The target is a PLAT domain-containing protein from Tenacibaculum, possibly just one domain of it. The binder is a nanobody that sits against a surface of strands and adjoining loops, where aromatic and aliphatic side chains lie among charged ones.

Target sequence: MKEYLIWILLFTTATSSAQEKVFLNSGKTFKIEKKYYVNEIILNSDSTFIQRYYEFREKNGIESYKNSVPEIESNGTYSKSGKYYLFDQKSPNDFVNDYFKLTENKLIYLYCREGKWRKGARFKLKSE

Starting nanobody: QVQLQESGGGLVQAGGSLRLSCAASRSFPFLGLMNWYRQPPGMQRELVATIISSVNTDYADSVKGRFTISRDRARNTVYLQMNSLKPEDTGVYYCNAREGVGESDDSDDYWGQGTQVTVSS

Numbering runs sequentially along each chain, without an antibody scheme. All structures are modeled, so every effect on binding is a prediction and not a measurement. Each trial alters the parent, the best binder so far.

## Trial 1: positions 26 and 58

Arginine 26 to methionine comes with aspartate 58 to asparagine. In CDR1, Arg26 rests on target Tyr111; in CDR2, Asp58 touches target Lys31 and hydrogen-bonds to the backbone of Ile32 and Glu33. The pair is predicted to strongly disfavor complex formation. No reliable pose emerges, and neither lost charge can be singled out.

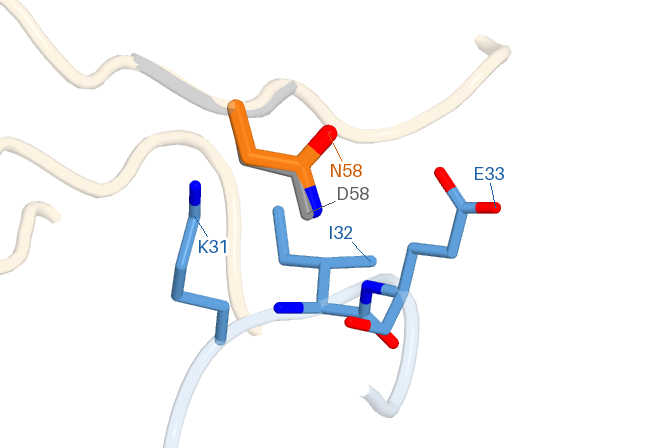
Aspartate 58 to asparagine by target Lys31, Ile32 and Glu33, with the old side chain gray, the new one orange and the target blue. In every panel, a dashed line is a polar contact in that particular model; a bond that most other predictions lack is treated as absent in the text.

## Trial 2: position 103

Glutamate 103 to aspartate shortens a CDR3 residue that lies against target Lys28 and Phe30 and pairs backbones with Lys28. The change increases predicted affinity, and this variant becomes the parent. Asp103 keeps those contacts and adds a hydrogen bond to the Lys28 backbone, while binder Ile52 reaches target Lys31. The shorter chain probably holds the carboxylate at a better distance.

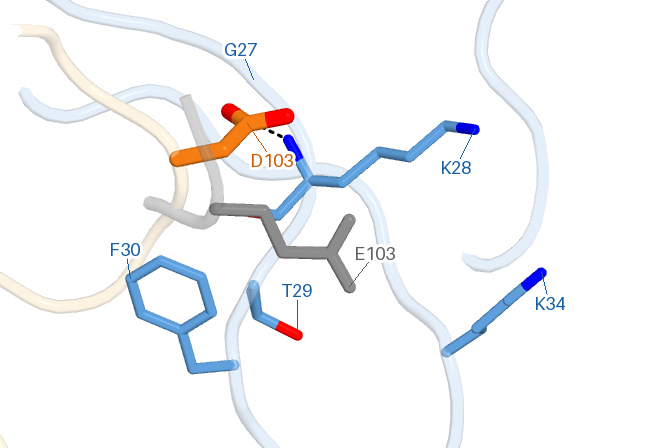
Glutamate 103 to aspartate by target Lys28, Thr29 and Phe30.

## Trial 3: positions 57 and 108

Threonine 57 to tyrosine accompanies aspartate 108 to glutamine. Thr57 grazes target Lys31, while Asp108 in CDR3 hydrogen-bonds to target Tyr111 and forms salt bridges with Arg113 and Arg118. On this prediction, binding would be much weaker. The pose moves, Tyr57 only brushes target Cys112, Gln108 finds no lasting partner, and binder Phe30 loses its packing. The missing salt bridges may contribute, but the tyrosine could also be responsible.

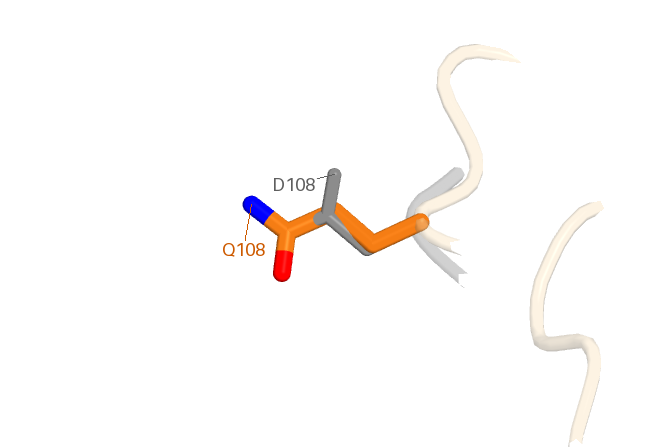
Aspartate 108 to glutamine in the binder.

## Trial 4: positions 52 and 98

Isoleucine 52 to valine is paired with arginine 98 to serine. Ile52 in CDR2 contacts target Lys31, Tyr53 and Ile72, and Arg98 in CDR3 leans on target Phe30. The variant shows a large predicted loss of affinity. The model cannot place it with confidence; both changes shrink side chains, so either may leave a gap.

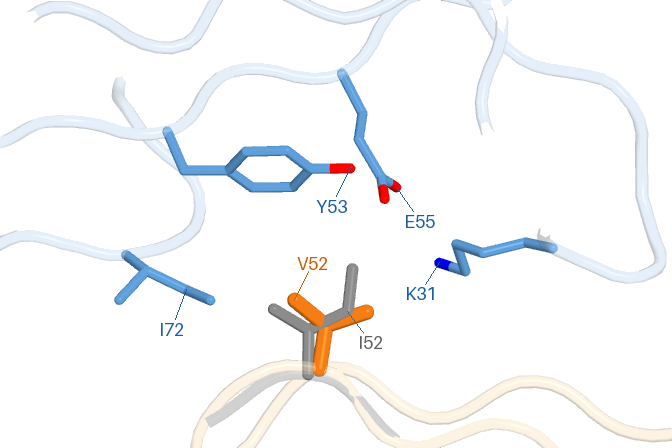
Isoleucine 52 to valine by target Lys31, Tyr53 and Ile72.

## Trial 5: positions 53 and 104

Serine 53 to glycine comes with serine 104 to glycine. Ser53 in CDR2 skims target Ile72, and Ser104 in CDR3 skims target Asn25 and Tyr37. Together they are predicted to favor complex formation, and both carry forward into the new parent. The Gly104 backbone now hydrogen-bonds to target Tyr37, binder Asp105 to the target Arg122 backbone, and binder Tyr110 to target Tyr111. Gly53 stays marginal, and binder Ile52 leaves target Ile72. Glycine's backbone freedom may let CDR3 settle, though neither change is tested alone.

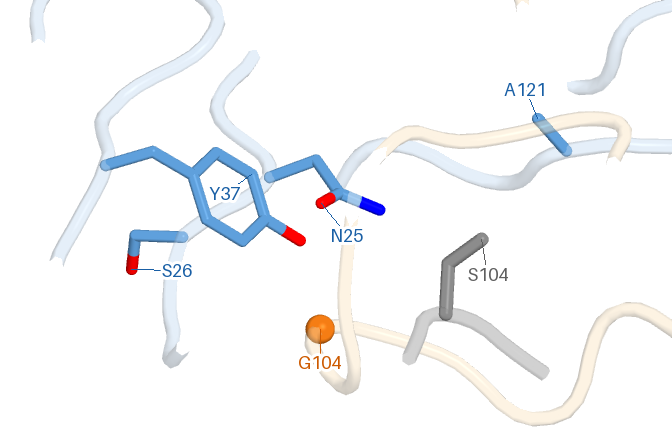
Serine 104 to glycine by target Asn25, Tyr37 and Ala121.

## Trial 6: position 30

Phenylalanine 30 to isoleucine replaces a CDR1 ring that nestles against target Ile72, Ser74 and Gln89, with a backbone hydrogen bond to Asp98. The change decreases predicted affinity. Ile30 makes only glancing contacts, and binder Val55 comes off target Ile72. A shorter, branched side chain probably cannot cover the same surface.

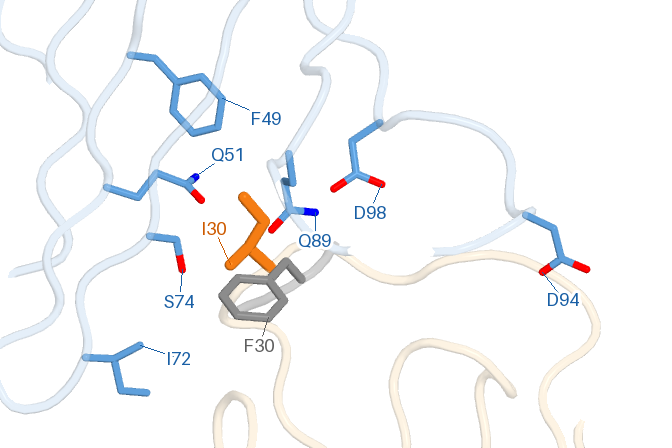
Phenylalanine 30 to isoleucine by target Ile72, Ser74, Gln89 and Asp98.

## Trial 7: position 33

Leucine 33 to alanine trims a CDR1 side chain that rests on target Phe30. Binding is expected to be much weaker. No dependable pose is found. Leucine likely supplies nonpolar cover for the target ring, and may also support its own loop.

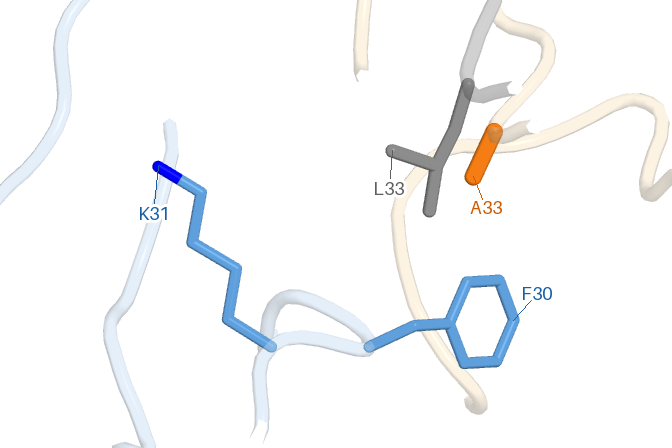
Leucine 33 to alanine by target Phe30 and Lys31.

## Trial 8: position 101

Valine 101 to tyrosine enlarges a CDR3 residue that sits against target Tyr37 and Tyr53 and pairs backbones with target Phe30. The result is a large predicted loss of affinity. Tyr101 gives up those contacts and merely grazes target Asn25, and binder Gly104 loses its bond to Tyr37. The ring is probably too big for the space.

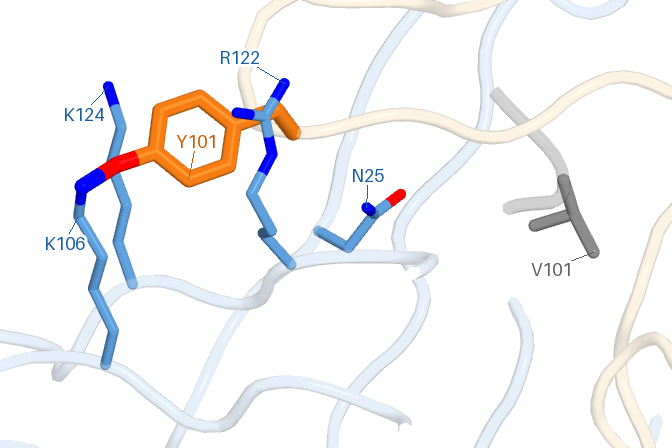
Valine 101 to tyrosine, with target Asn25, Lys106, Arg122 and Lys124.

## Trial 9: positions 27 and 52

Serine 27 to isoleucine joins isoleucine 52 to glutamate. Ser27 lightly touches target Val96 and Tyr111, while Ile52 lies against target Lys31 and Tyr53. In the model, these strongly disfavor complex formation. The binder's placement becomes uncertain. Putting a charge in a packed position could be costly, but so could added bulk at 27.

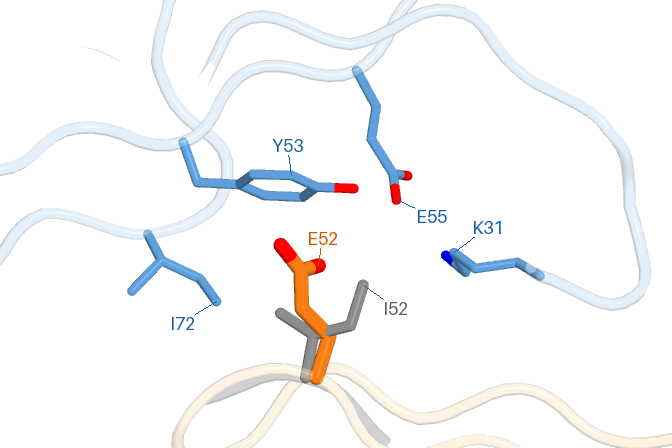
Isoleucine 52 to glutamate by target Lys31, Tyr53 and Glu55.

## Trial 10: position 101

Valine 101 to methionine lengthens the side chain beside target Tyr37 and Tyr53. Computed affinity decreases. Met101 keeps both contacts and the backbone pairing, but binder Phe30 slips off target Ile72. The contacts explain little, though this and the tyrosine result suggest that a compact residue fits best.

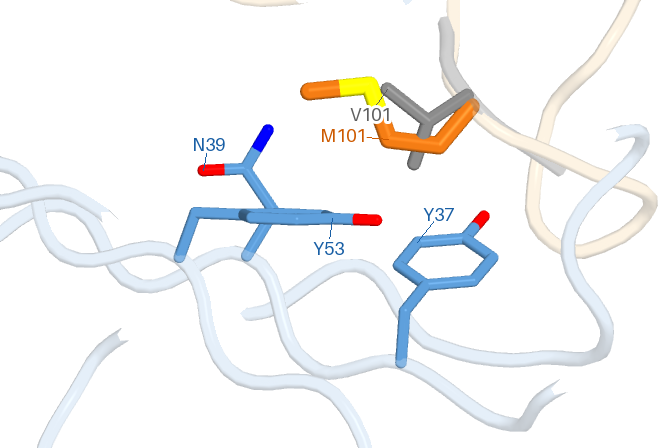
Valine 101 to methionine by target Tyr37, Asn39 and Tyr53.

## Trial 11: position 103

Aspartate 103 to isoleucine removes the carboxylate that hydrogen-bonds to the target Lys28 backbone. On this prediction, binding would be far weaker. Ile103 retains the backbone pairing and touches target Lys28, Thr29 and Phe30, but the side-chain bond disappears, as do bonds from binder Gly104 and Asp105. A short acid seems to organize this stretch of CDR3 as nonpolar contact cannot.

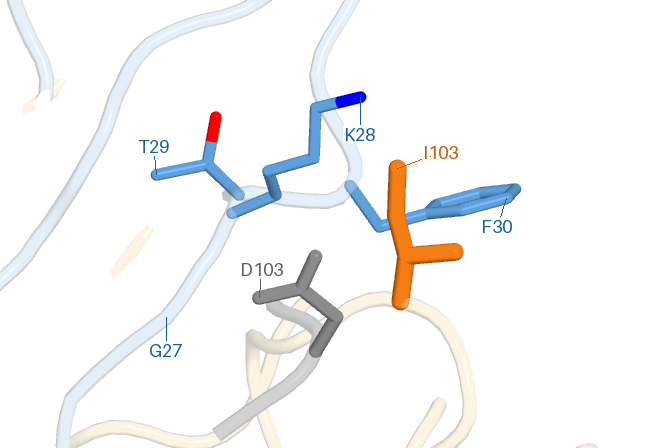
Aspartate 103 to isoleucine by target Lys28, Thr29 and Phe30.

## Trial 12: positions 30 and 102

Phenylalanine 30 to tryptophan comes with glycine 102 to serine. Binder Phe30 contacts target Ile72, Ser74 and Gln89, while Gly102 skims target residues 28 to 30 and Tyr37. Predicted affinity falls sharply. Trp30 preserves the old contacts and Ser102 meets target Tyr37, but binder Arg73 loses its salt bridge to target Asp94. Either the larger ring or a stiffer CDR3 might disturb the fit.

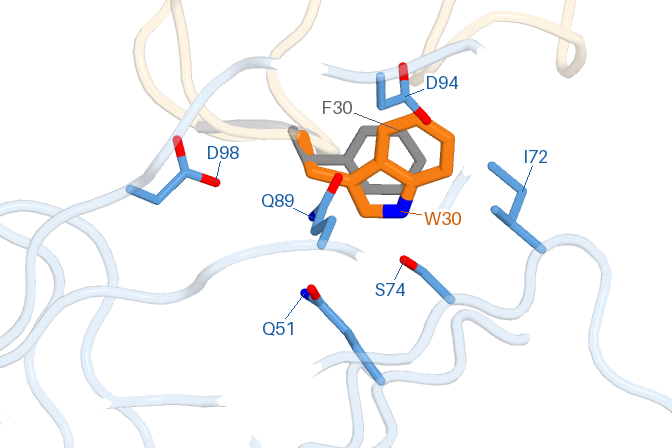
Phenylalanine 30 to tryptophan by target Ile72, Ser74, Gln89 and Asp94.

## Trial 13: positions 58 and 110

Aspartate 58 to lysine accompanies tyrosine 110 to aspartate. Asp58 touches target Lys31 and bonds to the backbone of Glu33, close to that residue's negative charge; Tyr110 hydrogen-bonds to target Tyr111. The pair is expected to strongly disfavor complex formation. No trustworthy pose results. Lysine would remove the like-charge pairing but cannot accept the backbone bond, and its effect is inseparable from losing the tyrosine.

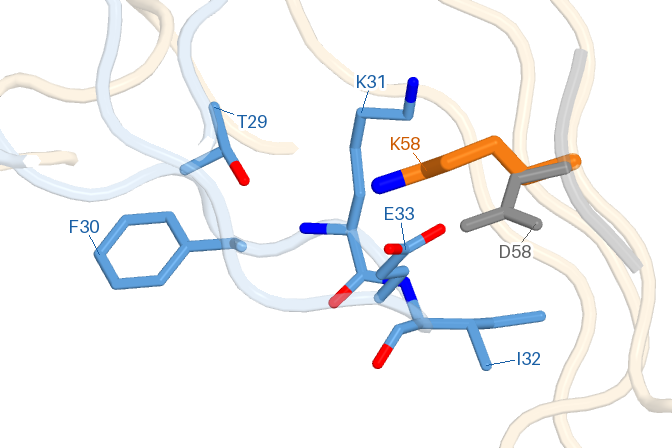
Aspartate 58 to lysine by target Lys31, Ile32 and Glu33.

## Trial 14: position 30

Phenylalanine 30 to tyrosine adds a hydroxyl to the ring beside target Ile72, Ser74 and Gln89. The change greatly decreases predicted affinity. Tyr30 keeps that packing and reaches target Val96, but its backbone bond to target Asp98 goes, along with the salt bridge from binder Arg73 to target Asp94. The site appears closely matched to phenylalanine's shape.

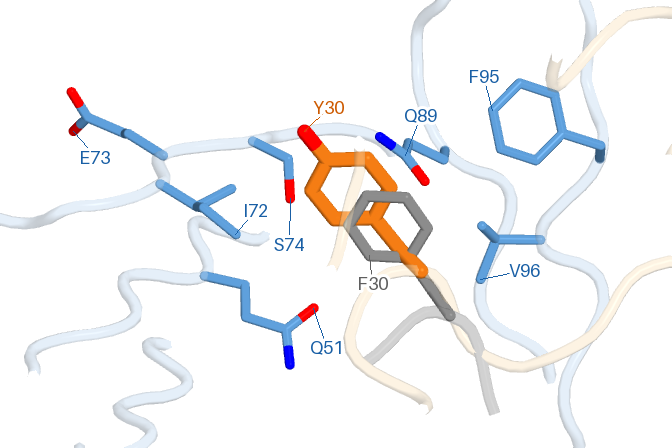
Phenylalanine 30 to tyrosine by target Ile72, Ser74, Gln89 and Val96.

## Trial 15: position 26

Arginine 26 to lysine keeps the charge of the residue resting on target Tyr111. Modeled binding is weaker. The binder repositions, Lys26 has no stable contact, and binder Pro29 and Phe30 leave target Tyr109 and Ile72, respectively. Arginine's flat guanidinium group may suit the aromatic ring better than an amine does.

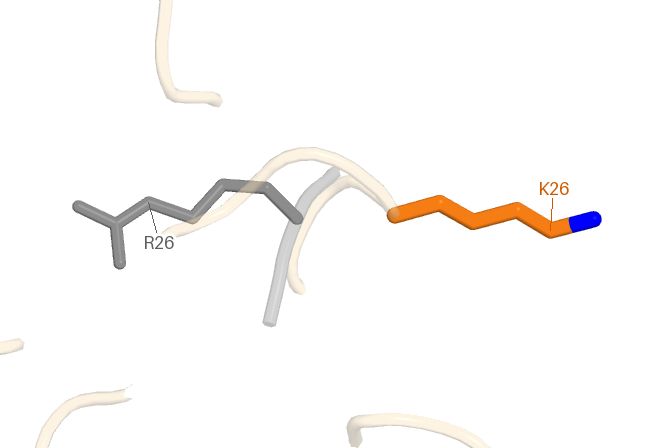
Arginine 26 to lysine in the binder.

## Trial 16: position 105

Aspartate 105 to lysine reverses the charge of a CDR3 residue that hydrogen-bonds to target Asn25 and the Arg122 backbone. The variant shows a predicted loss of affinity. Lys105 makes no persistent contact, and binder Glu99 and Asp103 also lose interactions. Lysine cannot replace aspartate as an acceptor and may be repelled by Arg122.

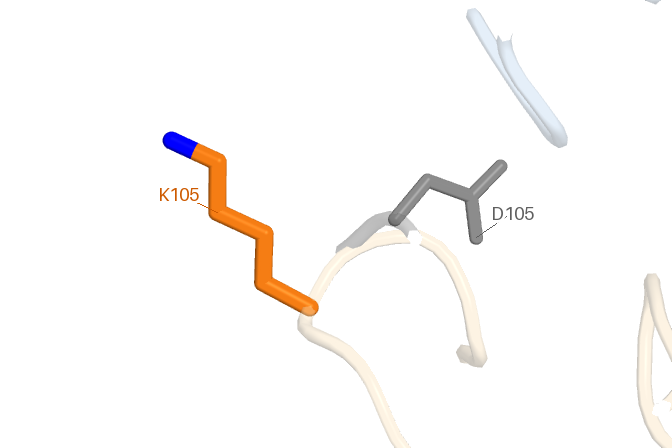
Aspartate 105 to lysine in the binder.

## The resulting design

The best design comes from trial 5 and carries glutamate 103 to aspartate, serine 53 to glycine and serine 104 to glycine. It is predicted to bind far better than the start, with a confidently modeled interface.

Final nanobody: QVQLQESGGGLVQAGGSLRLSCAASRSFPFLGLMNWYRQPPGMQRELVATIIGSVNTDYADSVKGRFTISRDRARNTVYLQMNSLKPEDTGVYYCNAREGVGDGDDSDDYWGQGTQVTVSS

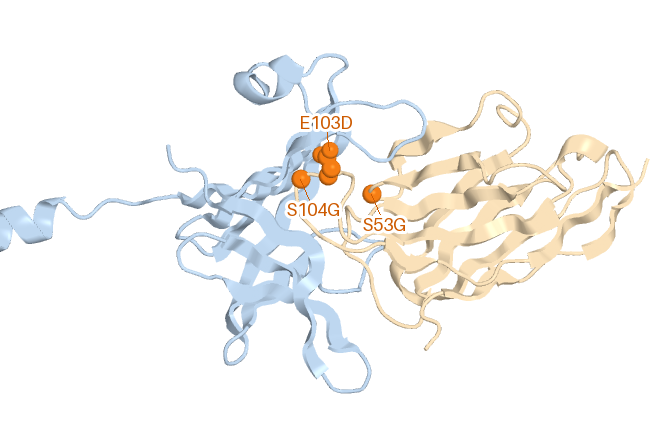
The final complex, with the target pale blue, the binder pale orange and the changed side chains as orange spheres.

## What the target wants

The predictions favor closely fitted nonpolar residues in the binder: phenylalanine at 30 against target Ile72, Ser74 and Gln89, leucine at 33 on target Phe30, and compact valine at 101 between target Tyr37 and Tyr53. They also favor arginine at 26 against target Tyr111.

In CDR3, short hydrogen-bond acceptors are preferred, with aspartate at 103 for the target Lys28 backbone and at 105 for target Asn25 and Arg122. Glycines at 53 and 104 are supported as a pair. Binder Ile52, Asp58, Arg98, Asp108 and Tyr110 are sensible to keep, though the evidence comes only from double changes.

The models argue against reshaping the ring at 30, shrinking 33, enlarging 101, making 103 nonpolar or making 105 positive. Even conservative swaps can cost predicted affinity, often alongside contacts lost elsewhere in the interface.